The target is a DUF7660 domain-containing protein from Paenibacillaceae, and the sequence used here may be just one domain of it. The site is a largely helical surface, together with a neighboring loop and the end of the chain. The binder is an antibody Fv.

Target sequence: MNIHDKLANVKDVEGFISFIYALAEDLEQNPSQWANTDLTDYLNGIASWVEDRYELIEESKEEFSENINWNSIATILFVGSRYE

Starting binder: VH: EVQLQESGPSLVKPSQTLSLTCSVTGDSISNGSWSWIRKFPGNKLEYMGYISSRGKTYYHPSLKSRISITRDTSKNQYYLQLNSVTTEDTATYYCARWNGYYWGQGTSVTVSS VL: DIVLTQSPATLSVTPGDSVSLSCRASQSVRRQLHWYQQKSHESPRLLIKYILDLASGIPSRFSGSGSGTDFTLSINSVETEDFGMYFCQQRRRGRSTFGGGTKLEIK

Predicted structure:
């Protein structure tokens, strides 16, 4: 199961825990798939992605105010690896 | 190591379309966002726009009516088209990774009759 | 558009001097403020990302500071290879602009 499929299947805390361990392994095994391998880049990538979604996408404003779940948290942590 | 190289004409006539290619080696263009930047005579930089890892584009508002940035992931290339050029478009054009880590050498383009 | 204003436009110094270059944003850029060096006939080179984080291979004599709208690039003990153009860049909300640049030249 690739990292994207594993992310899509995160539904609860156990899936989240398993996903974060898998994401750490993904950095070690597939660093070329990561746009942001520097911790500063990773954290700023997360912030930028959330800001863009919150500010620019109307349906995301409700998601960020009302509907945080384990999948949305895992998604935020995943996009830090890719988002510029 | 990631490398970028601009290619295209050095001379374009007014009202024509400027077309440039950025060839990327050492990484897949699907793994990041890629920019076009130009430097005018007088050492002023202008950020023209980018294409994201998902193929989504952003353009500087002053260029929006005449700029297009596209890509071909199978060739690992991305492209600039700038329509209806004038002498004010004379500049050195750079392709670069959005995060600023990698830049091409730059290509000088003159718009002249 | 977020306008970045750099000052001074030109700074003439002797090697060994310490200098500070200013970048002021027309509105907050949060931490999306980055600095580039461009020497004659070269491409821009990233010096500092996210206000204060030195890019790989950049000497420790370069440092960045500031927040929100007011930012500074400092060079402690300028060396002869440091002369050239310096630009600030913001990248907030998927939009980018550059400052007008500061030319650092030998006195």
């Amino acid at each position: 199961m690739n990292i994207h499929d594993k992310l899509a299947n995160v539904k609860d805390v156990e899936g989240f825990i398993s996903f974060i361990y898998a994401l750490a392994e993904d950095l070690e095994q597939n660093p070329s798939q990561w746009a942001n391998t520097d911790l500063t880049d990773y954290l700023n990538g997360i912030a930028s992605w959330v800001e863009d979604r919150y500010e620019l996408i109307e349906e995301s404003k409700e998601e960020f105010s009302e509907n945080i779940n384990w999948n949305s948290i895992a998604t935020i942590l995943f996009v830090g690896s890719r988002y510029e | 190591e990631v490398q970028l190289q601009e290619s295209g004409p050095s001379l374009v006539k007014p009202s024509q379309t400027l077309s440039l290619t950025c060839s990327v080696t050492g990484d897949s263009i699907s793994n990041g966002s890629w920019s076009w930047i130009r430097k005018f005579p007088g050492n002023k930089l202008e950020y023209m726009g980018y294409i994201s890892s998902r193929g989504k584009t952003y353009y500087h508002p002053s260029l929006k009516s005449r700029i297009s940035i596209t890509r071909d992931t199978s060739k690992n290339q991305y492209y600039l088209q700038l329509n209806s050029v004038t002498t004010e478009d004379t500049a050195t054009y750079y392709c670069a990774r959005w995060n600023g880590y990698y830049w091409g050498q730059g290509t000088s383009v003159t718009v002249s009759s | 558009d977020i306008v970045l204003t750099q000052s001074p436009a030109t700074l003439s110094v002797t090697p060994g001097d310490s200098v500070s270059l200013s970048c002021r944003a027309s509105q907050s850029v949060r931490r999306q403020l980055h600095w580039y060096q461009q020497k004659s006939h070269e491409s821009p080179r990233l010096l500092i990302k996210y206000i204060l984080d030195l890019a790989s291979g950049i000497p420790s004599r370069f440092s960045g500071s500031g927040s929100g709208t007011d930012f500074t690039l400092s060079i402690n003990s300028v060396e002869t290879e440091d002369f050239g153009m310096y630009f600030c860049q913001q990248r907030r909300r998927g939009r980018s602009t550059f400052g007008g640049g500061t030319k650092l030249e030998i006195k």

Binder residues carry the prefix H: (heavy chain) or L: (light chain), and target residues have none. Numbering runs sequentially along each chain rather than following an antibody scheme. Each step is compared with the parent sequence, meaning the best design so far. All structures and outcomes are computed predictions, not measurements, and real binding may differ.

Q: What happens when H:Arg97 to Tyr (CDR-H3), L:Tyr50 to Arg (CDR-L2) and L:Arg93 to Glu (CDR-L3) are made together?

A: The edits are expected to reduce affinity sharply, and are discarded. In the parent sequence, H:Arg97 forms a salt bridge with Glu84, L:Arg93 forms another with Glu55, and L:Tyr50 lies against Asp41 and Asn44. The variant cannot be placed reliably on the target. Removing both cations and putting an acid near Glu55 plausibly hurts, but no single edit can be blamed.

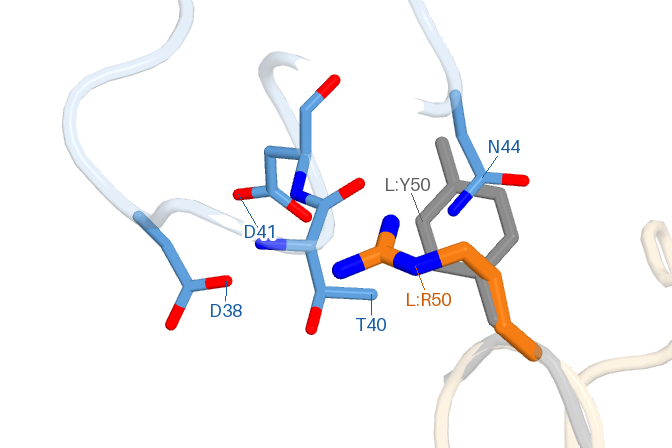
L:Tyr50 to Arg, overlaid on the earlier pose near Asp38, Thr40, Asp41 and Asn44, with the old side chain gray, the new one orange and target residues blue. Throughout, dashed lines are the polar contacts of just the one model drawn; the text counts only contacts that most of the models share.

Q: What about H:Tyr101 to Lys in CDR-H3, with L:Arg31 to Asp and L:Gln32 to Arg in CDR-L1?

A: This set is predicted to destabilize the complex severely and is dropped. Originally, H:Tyr101 hydrogen-bonds to Asp41, L:Gln32 hydrogen-bonds to Ser48, and L:Arg31 only grazes Asn44. No trustworthy pose emerges for the variant. The new aspartate may be repelled by nearby target acids, though the step cannot separate the three effects.

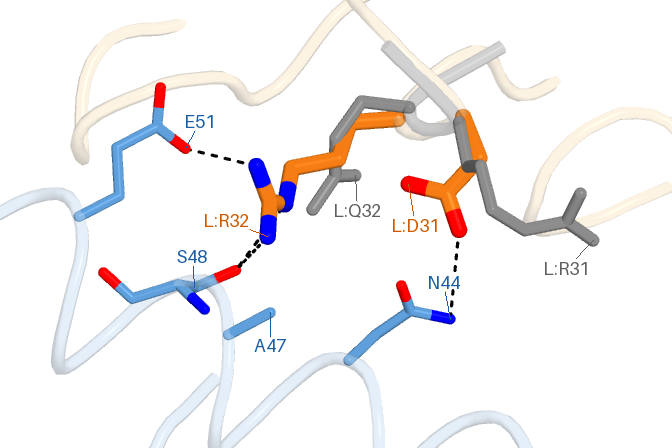
L:Gln32 to Arg and L:Arg31 to Asp, with Asn44, Ala47, Ser48 and Glu51.

Q: How does L:Arg30 to Tyr, in CDR-L1, fare alone?

A: It is expected to reduce affinity, so the arginine stays. L:Arg30 forms a salt bridge with Glu51, which a neutral tyrosine cannot reproduce. The variant's pose is uncertain, but lost charge attraction is a reasonable explanation.

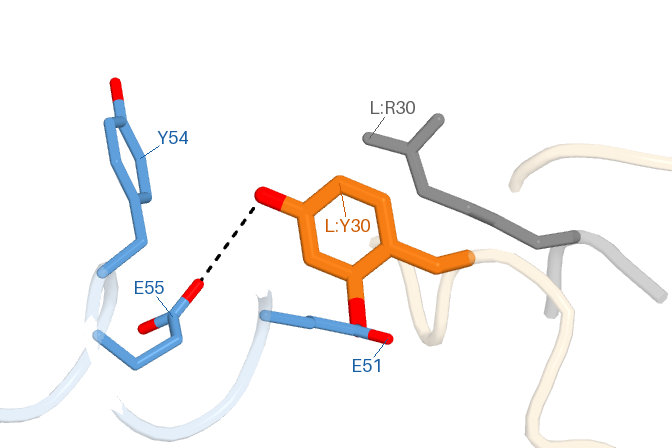
L:Arg30 to Tyr, with Glu51, Tyr54 and Glu55.

Q: What does L:Arg93 to Gly do?

A: Predicted affinity is about unchanged, and the parent sequence stands. The salt bridge to Glu55 gives way to a hydrogen bond from the glycine backbone to Glu51, and the pose shifts. L:Tyr50 gains a hydrogen bond to Ser48, and the L:Gly94 backbone one to Asp52. Meanwhile, the H:Ser33 and H:Tyr101 hydrogen bonds to Glu84 and Asp41, respectively, disappear, as does H:Trp98's packing against Glu84. Light-chain gains seem to offset the losses.

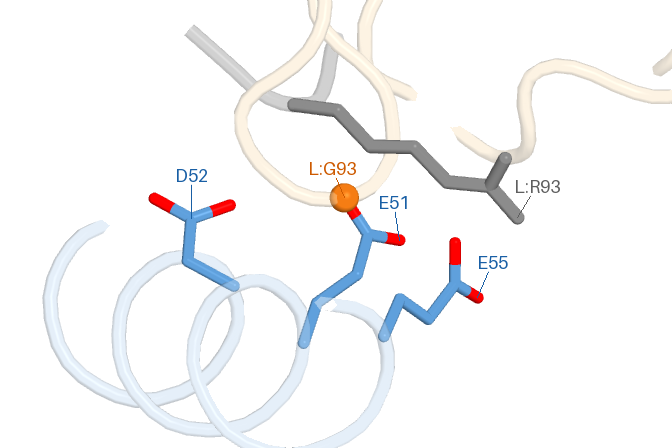
L:Arg93 to Gly, with Glu51, Asp52 and Glu55.

Q: Suppose H:Trp98 to Pro in CDR-H3 is combined with L:Tyr50 to Glu and L:Arg93 to Pro. What follows?

A: A large drop in affinity is expected, and the edits are rejected. H:Trp98 normally rests against Glu84 and hydrogen-bonds to its backbone. Proline cannot donate a hydrogen bond and may distort either loop, while L:Glu50 would bring negative charge toward Asp41. With no dependable pose, these remain possibilities.

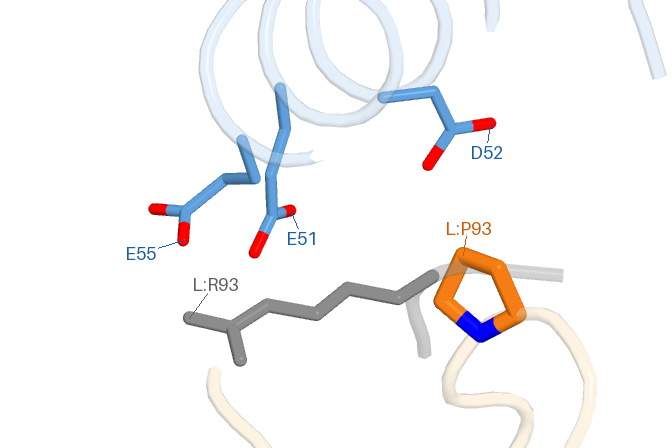
L:Arg93 to Pro, overlaid on the earlier pose near Glu51, Asp52 and Glu55.

Q: What is the effect of H:Tyr101 to Asp by itself?

A: It is predicted to destabilize the complex strongly, so the tyrosine is retained. The variant has no reliable pose. The tyrosine's hydrogen bond to Asp41 vanished in step 4 without net cost, so its loss is probably not the whole story. Repulsion between the new aspartate and Asp41, or a disturbed CDR-H3, may matter more.

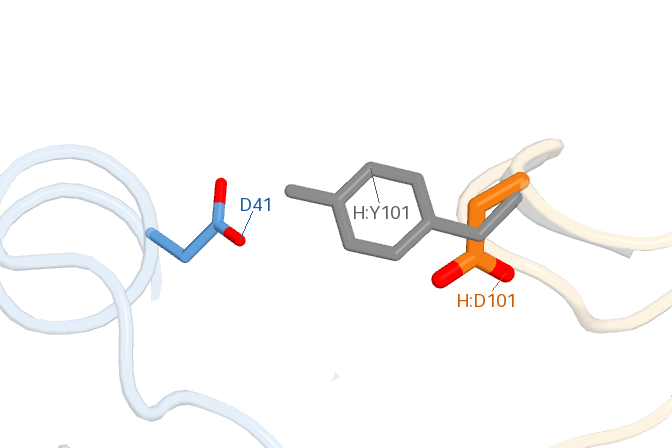
H:Tyr101 to Asp, overlaid on the earlier pose near Asp41.

Q: What happens with L:Gln32 to Arg alone?

A: This edit is expected to enhance affinity, and it enters the parent sequence. Glutamine offered a hydrogen bond to Ser48. Arginine hydrogen-bonds to both the side chain and backbone of Ser48, packs against it, and forms salt bridges with Glu51 and Asp52. Its length and charge appear well matched to this stretch of helix.

Elsewhere, L:Tyr50 leaves Asp41, and L:Asp53 loses both its packing against Thr40 and its unfavorable proximity to Asp38. The setback in step 2 therefore probably came from the other edits or from the combination.

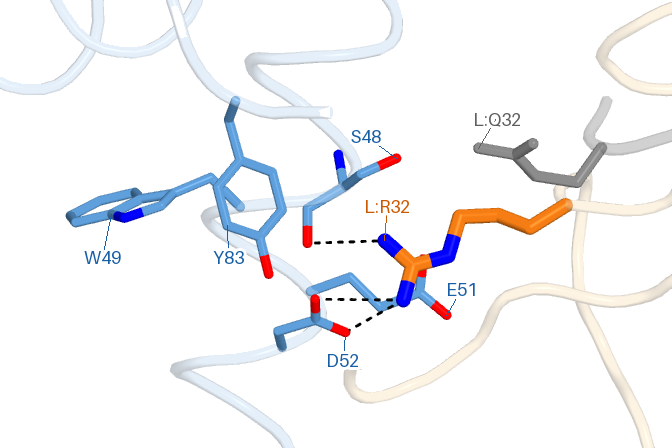
L:Gln32 to Arg, with Ser48, Trp49, Glu51, Asp52 and Tyr83.

Q: With L:Arg32 in place, how does H:Arg97 to Tyr fare?

A: Affinity is expected to fall steeply, and the edit is not kept. Tyrosine cannot replace the arginine's salt bridge with Glu84, and the model finds no convincing pose. Either the missing charge or the bulky ring could be responsible. This edit may also account for much of step 1.

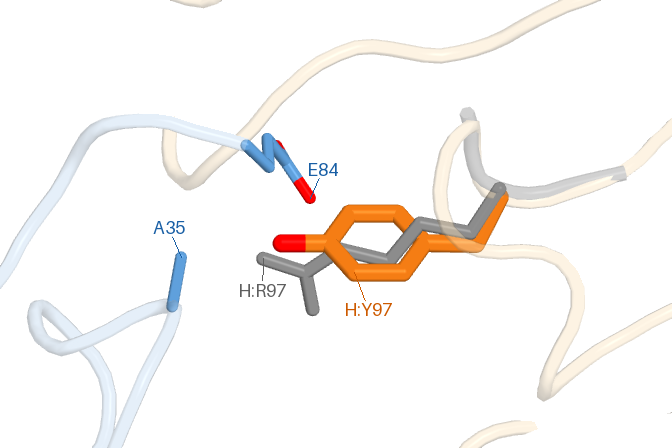
H:Arg97 to Tyr, overlaid on the earlier pose near Ala35 and Glu84.

Q: And H:Arg97 to Gln?

A: Again the complex is predicted to be greatly destabilized, so H:Arg97 remains. The pose is once more unresolved. Glutamine is flexible and can donate hydrogen bonds, but it is shorter and neutral. Since it fares as poorly as tyrosine, the likeliest requirement is a long, positively charged side chain that reaches Glu84.

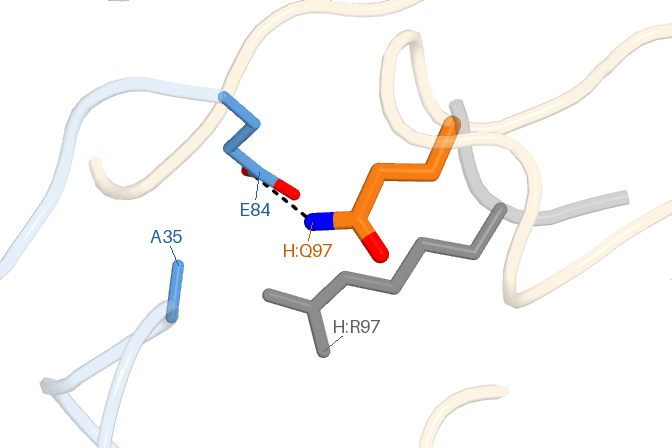
H:Arg97 to Gln, with Ala35 and Glu84.

Q: What comes of H:Asn31 to Tyr and H:Gly32 to Arg in CDR-H1, together with H:Trp98 to Arg?

A: The trio is expected to enhance affinity, and all three edits join the parent sequence. H:Tyr31 keeps the asparagine's packing against Ser32 and Gln33 but loses its hydrogen bond to the Ser32 backbone. Where glycine merely brushed Glu84, H:Arg32 hydrogen-bonds to the backbones of Ser32 and Trp34. H:Arg98 preserves tryptophan's packing and backbone hydrogen bond at Glu84, and H:Arg97 gains a hydrogen bond to the Ala35 backbone.

The hydrogen bonds from H:Asn99 to Glu84 and H:Tyr101 to Asp41 are lost, along with the L:Arg30 salt bridge to Glu51. A firmer hold on the target's backbone and extra positive charge may outweigh these losses, but the credit belongs to the set.

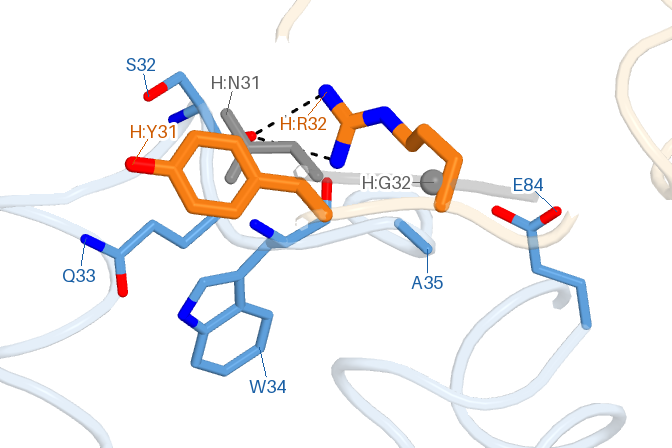
H:Asn31 to Tyr and H:Gly32 to Arg, with Ser32, Gln33, Trp34, Ala35 and Glu84.

Q: How do H:Lys56 to Ser (CDR-H2), L:Ile51 to Ala (CDR-L2) and L:Gly94 to Phe (CDR-L3) perform together?

A: Little change in affinity is expected, and none is adopted. The first two positions make no lasting target contact before or after. L:Phe94 packs against Leu56, which glycine did not, and both L:Arg30 and L:Arg92 gain salt bridges with Glu51. The contacts do not explain why these additions bring no benefit.

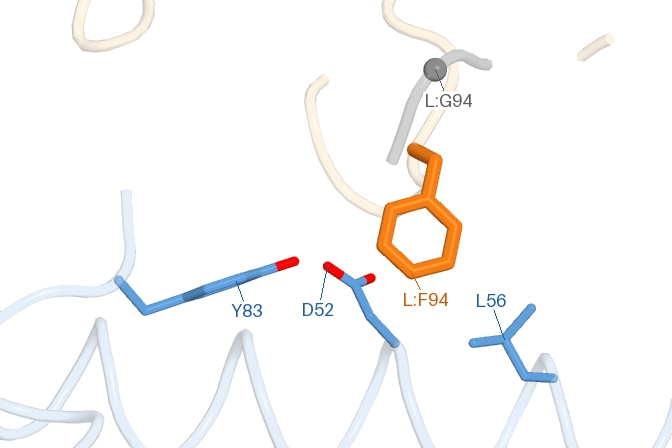
L:Gly94 to Phe, with Asp52, Leu56 and Tyr83.

Q: What does L:Gly94 to Phe do without its companions?

A: Predicted stability stays level, so glycine remains. This time the ring only skims Tyr83. The same salt bridges with Glu51 appear, and L:Arg93 packs against Glu55. The ring's different partners in the two variants suggest that it finds no well-defined pocket.

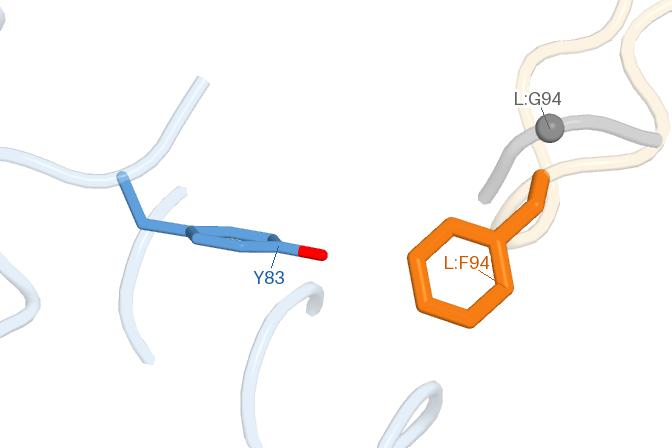
L:Gly94 to Phe, with Tyr83.

Q: What results from L:Tyr50 to Pro, with L:Arg92 to Gly and L:Arg95 to Tyr in CDR-L3?

A: These edits are predicted to destabilize the complex and are set aside. L:Arg92 had packed against Glu55 and formed salt bridges with Glu55 and Glu59, while L:Arg95 paired with Glu59. Neither replacement keeps a steady contact. L:Pro50 trades tyrosine's packing against Asn44 for a backbone hydrogen bond to it, and H:Tyr31 slips off Ser32.

New contacts from H:Arg32 to Ala35, L:Arg30 to Glu51 and L:Arg91 to the Glu84 backbone do not compensate. Removing both cations from this acidic patch is a plausible cause, although the proline may contribute.

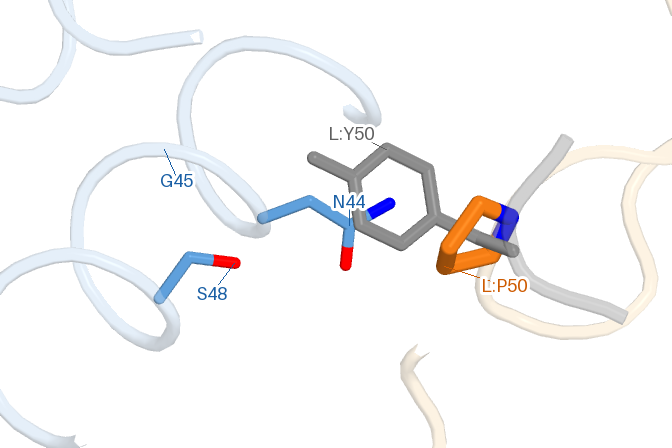
L:Tyr50 to Pro, with Asn44, Gly45 and Ser48.

Q: What about H:Ser30 to Ala (CDR-H1), L:Asp53 to Thr (CDR-L2) and L:Arg93 to Gly?

A: Expected affinity hardly moves, and the parent sequence is kept. Neither serine nor alanine at H:30 engages the target, and L:53 stays marginal near Thr40. At L:93, packing against Asp52 becomes a backbone hydrogen bond to it. L:Arg30 gains salt bridges with Glu51 and Glu55, while L:Arg95 loses Glu59 and H:Tyr31 loses Ser32. These exchanges appear to balance.

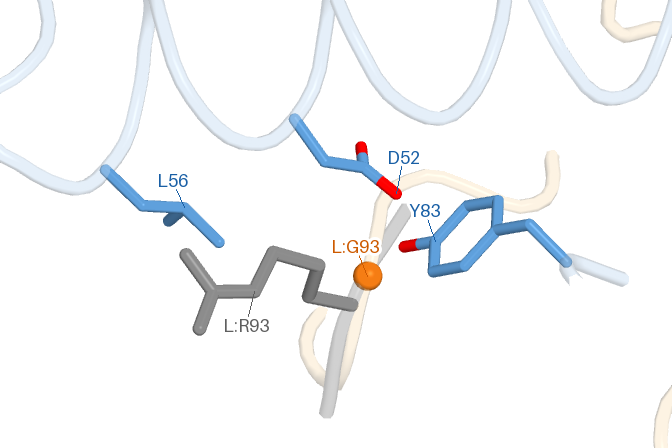
L:Arg93 to Gly, with Asp52, Leu56 and Tyr83.

Q: How does the binder respond to H:Ser33 to Gly (CDR-H1), L:Arg92 to Lys and L:Arg93 to Lys?

A: The complex is predicted to be about as stable as before, so nothing is carried forward. H:33 remains at the fringe of Glu84, and H:Asn99 regains its hydrogen bond there. L:Lys92 keeps the packing and salt bridge with Glu55 but loses Glu59, and L:Lys93 still lies against Asp52. Lysine seems to supply enough of arginine's charge and reach here.

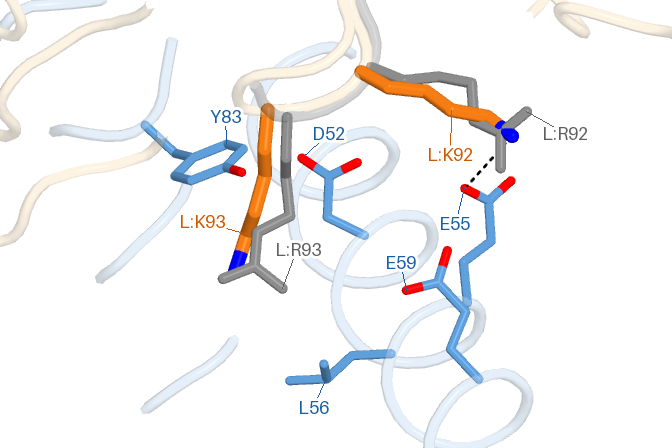
L:Arg92 to Lys and L:Arg93 to Lys, with Asp52, Glu55, Leu56, Glu59 and Tyr83.

Q: What does L:Arg93 to Gly do alone in this parent sequence?

A: It leaves predicted affinity essentially the same and is not adopted. Packing against Asp52 dwindles to a faint touch, L:Arg30 regains Glu51, and L:Arg95 loses Glu59. As in steps 4 and 14, the side chain at L:93 appears dispensable.

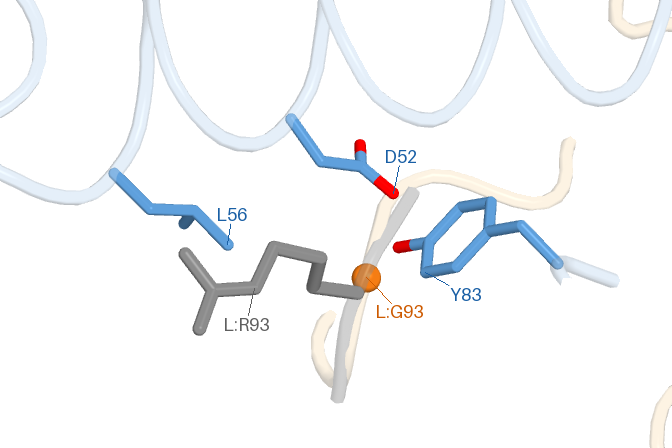
L:Arg93 to Gly, with Asp52, Leu56 and Tyr83.

The best design overall is the one from step 10, carrying L:Gln32 to Arg, H:Asn31 to Tyr, H:Gly32 to Arg and H:Trp98 to Arg. It is expected to bind far more strongly than the starting design, though confidence in its modelled interface is only moderate.

Final binder: VH: EVQLQESGPSLVKPSQTLSLTCSVTGDSISYRSWSWIRKFPGNKLEYMGYISSRGKTYYHPSLKSRISITRDTSKNQYYLQLNSVTTEDTATYYCARRNGYYWGQGTSVTVSS VL: DIVLTQSPATLSVTPGDSVSLSCRASQSVRRRLHWYQQKSHESPRLLIKYILDLASGIPSRFSGSGSGTDFTLSINSVETEDFGMYFCQQRRRGRSTFGGGTKLEIK

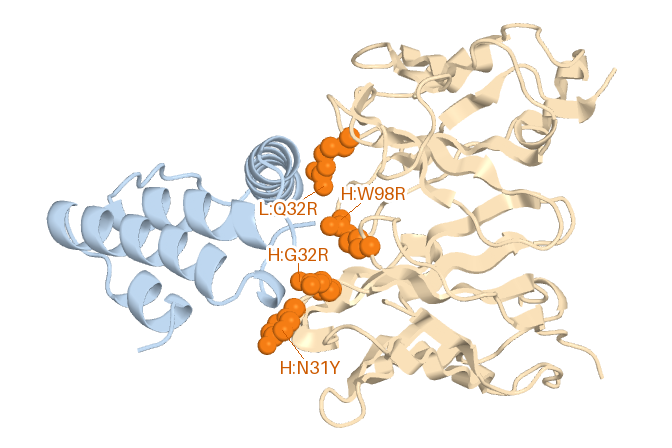
The whole final complex, with the target pale blue, the binder pale orange and side chains that differ from the start as orange spheres.

For this acidic target, the predictions favor long, positively charged side chains at particular positions. The clearest cases are arginine at H:97, paired with Glu84, and arginine at L:32, spanning Ser48, Glu51 and Asp52. They also favor H:Tyr31, H:Arg32 and H:Arg98 as a group, the first two engaging Ser32 to Trp34 and the third Glu84.

Arginine is preferred to tyrosine at L:30, beside Glu51. Positive charge at L:92 and L:95, facing Glu55 and Glu59, looks worth keeping, and lysine appears acceptable at L:92. Framework residue L:Lys49 pairs with Asp41 and L:Tyr50 rests on Asn44, though neither is tested alone. L:93 tolerates glycine or lysine, and phenylalanine at L:94 adds no predicted benefit.

The predictions argue against neutral replacements for H:Arg97 and against aspartate at H:101. More tentatively, because the evidence comes from combined edits, they disfavor other new acids facing the site, prolines in the contacting loops, and removing both L:Arg92 and L:Arg95 at once.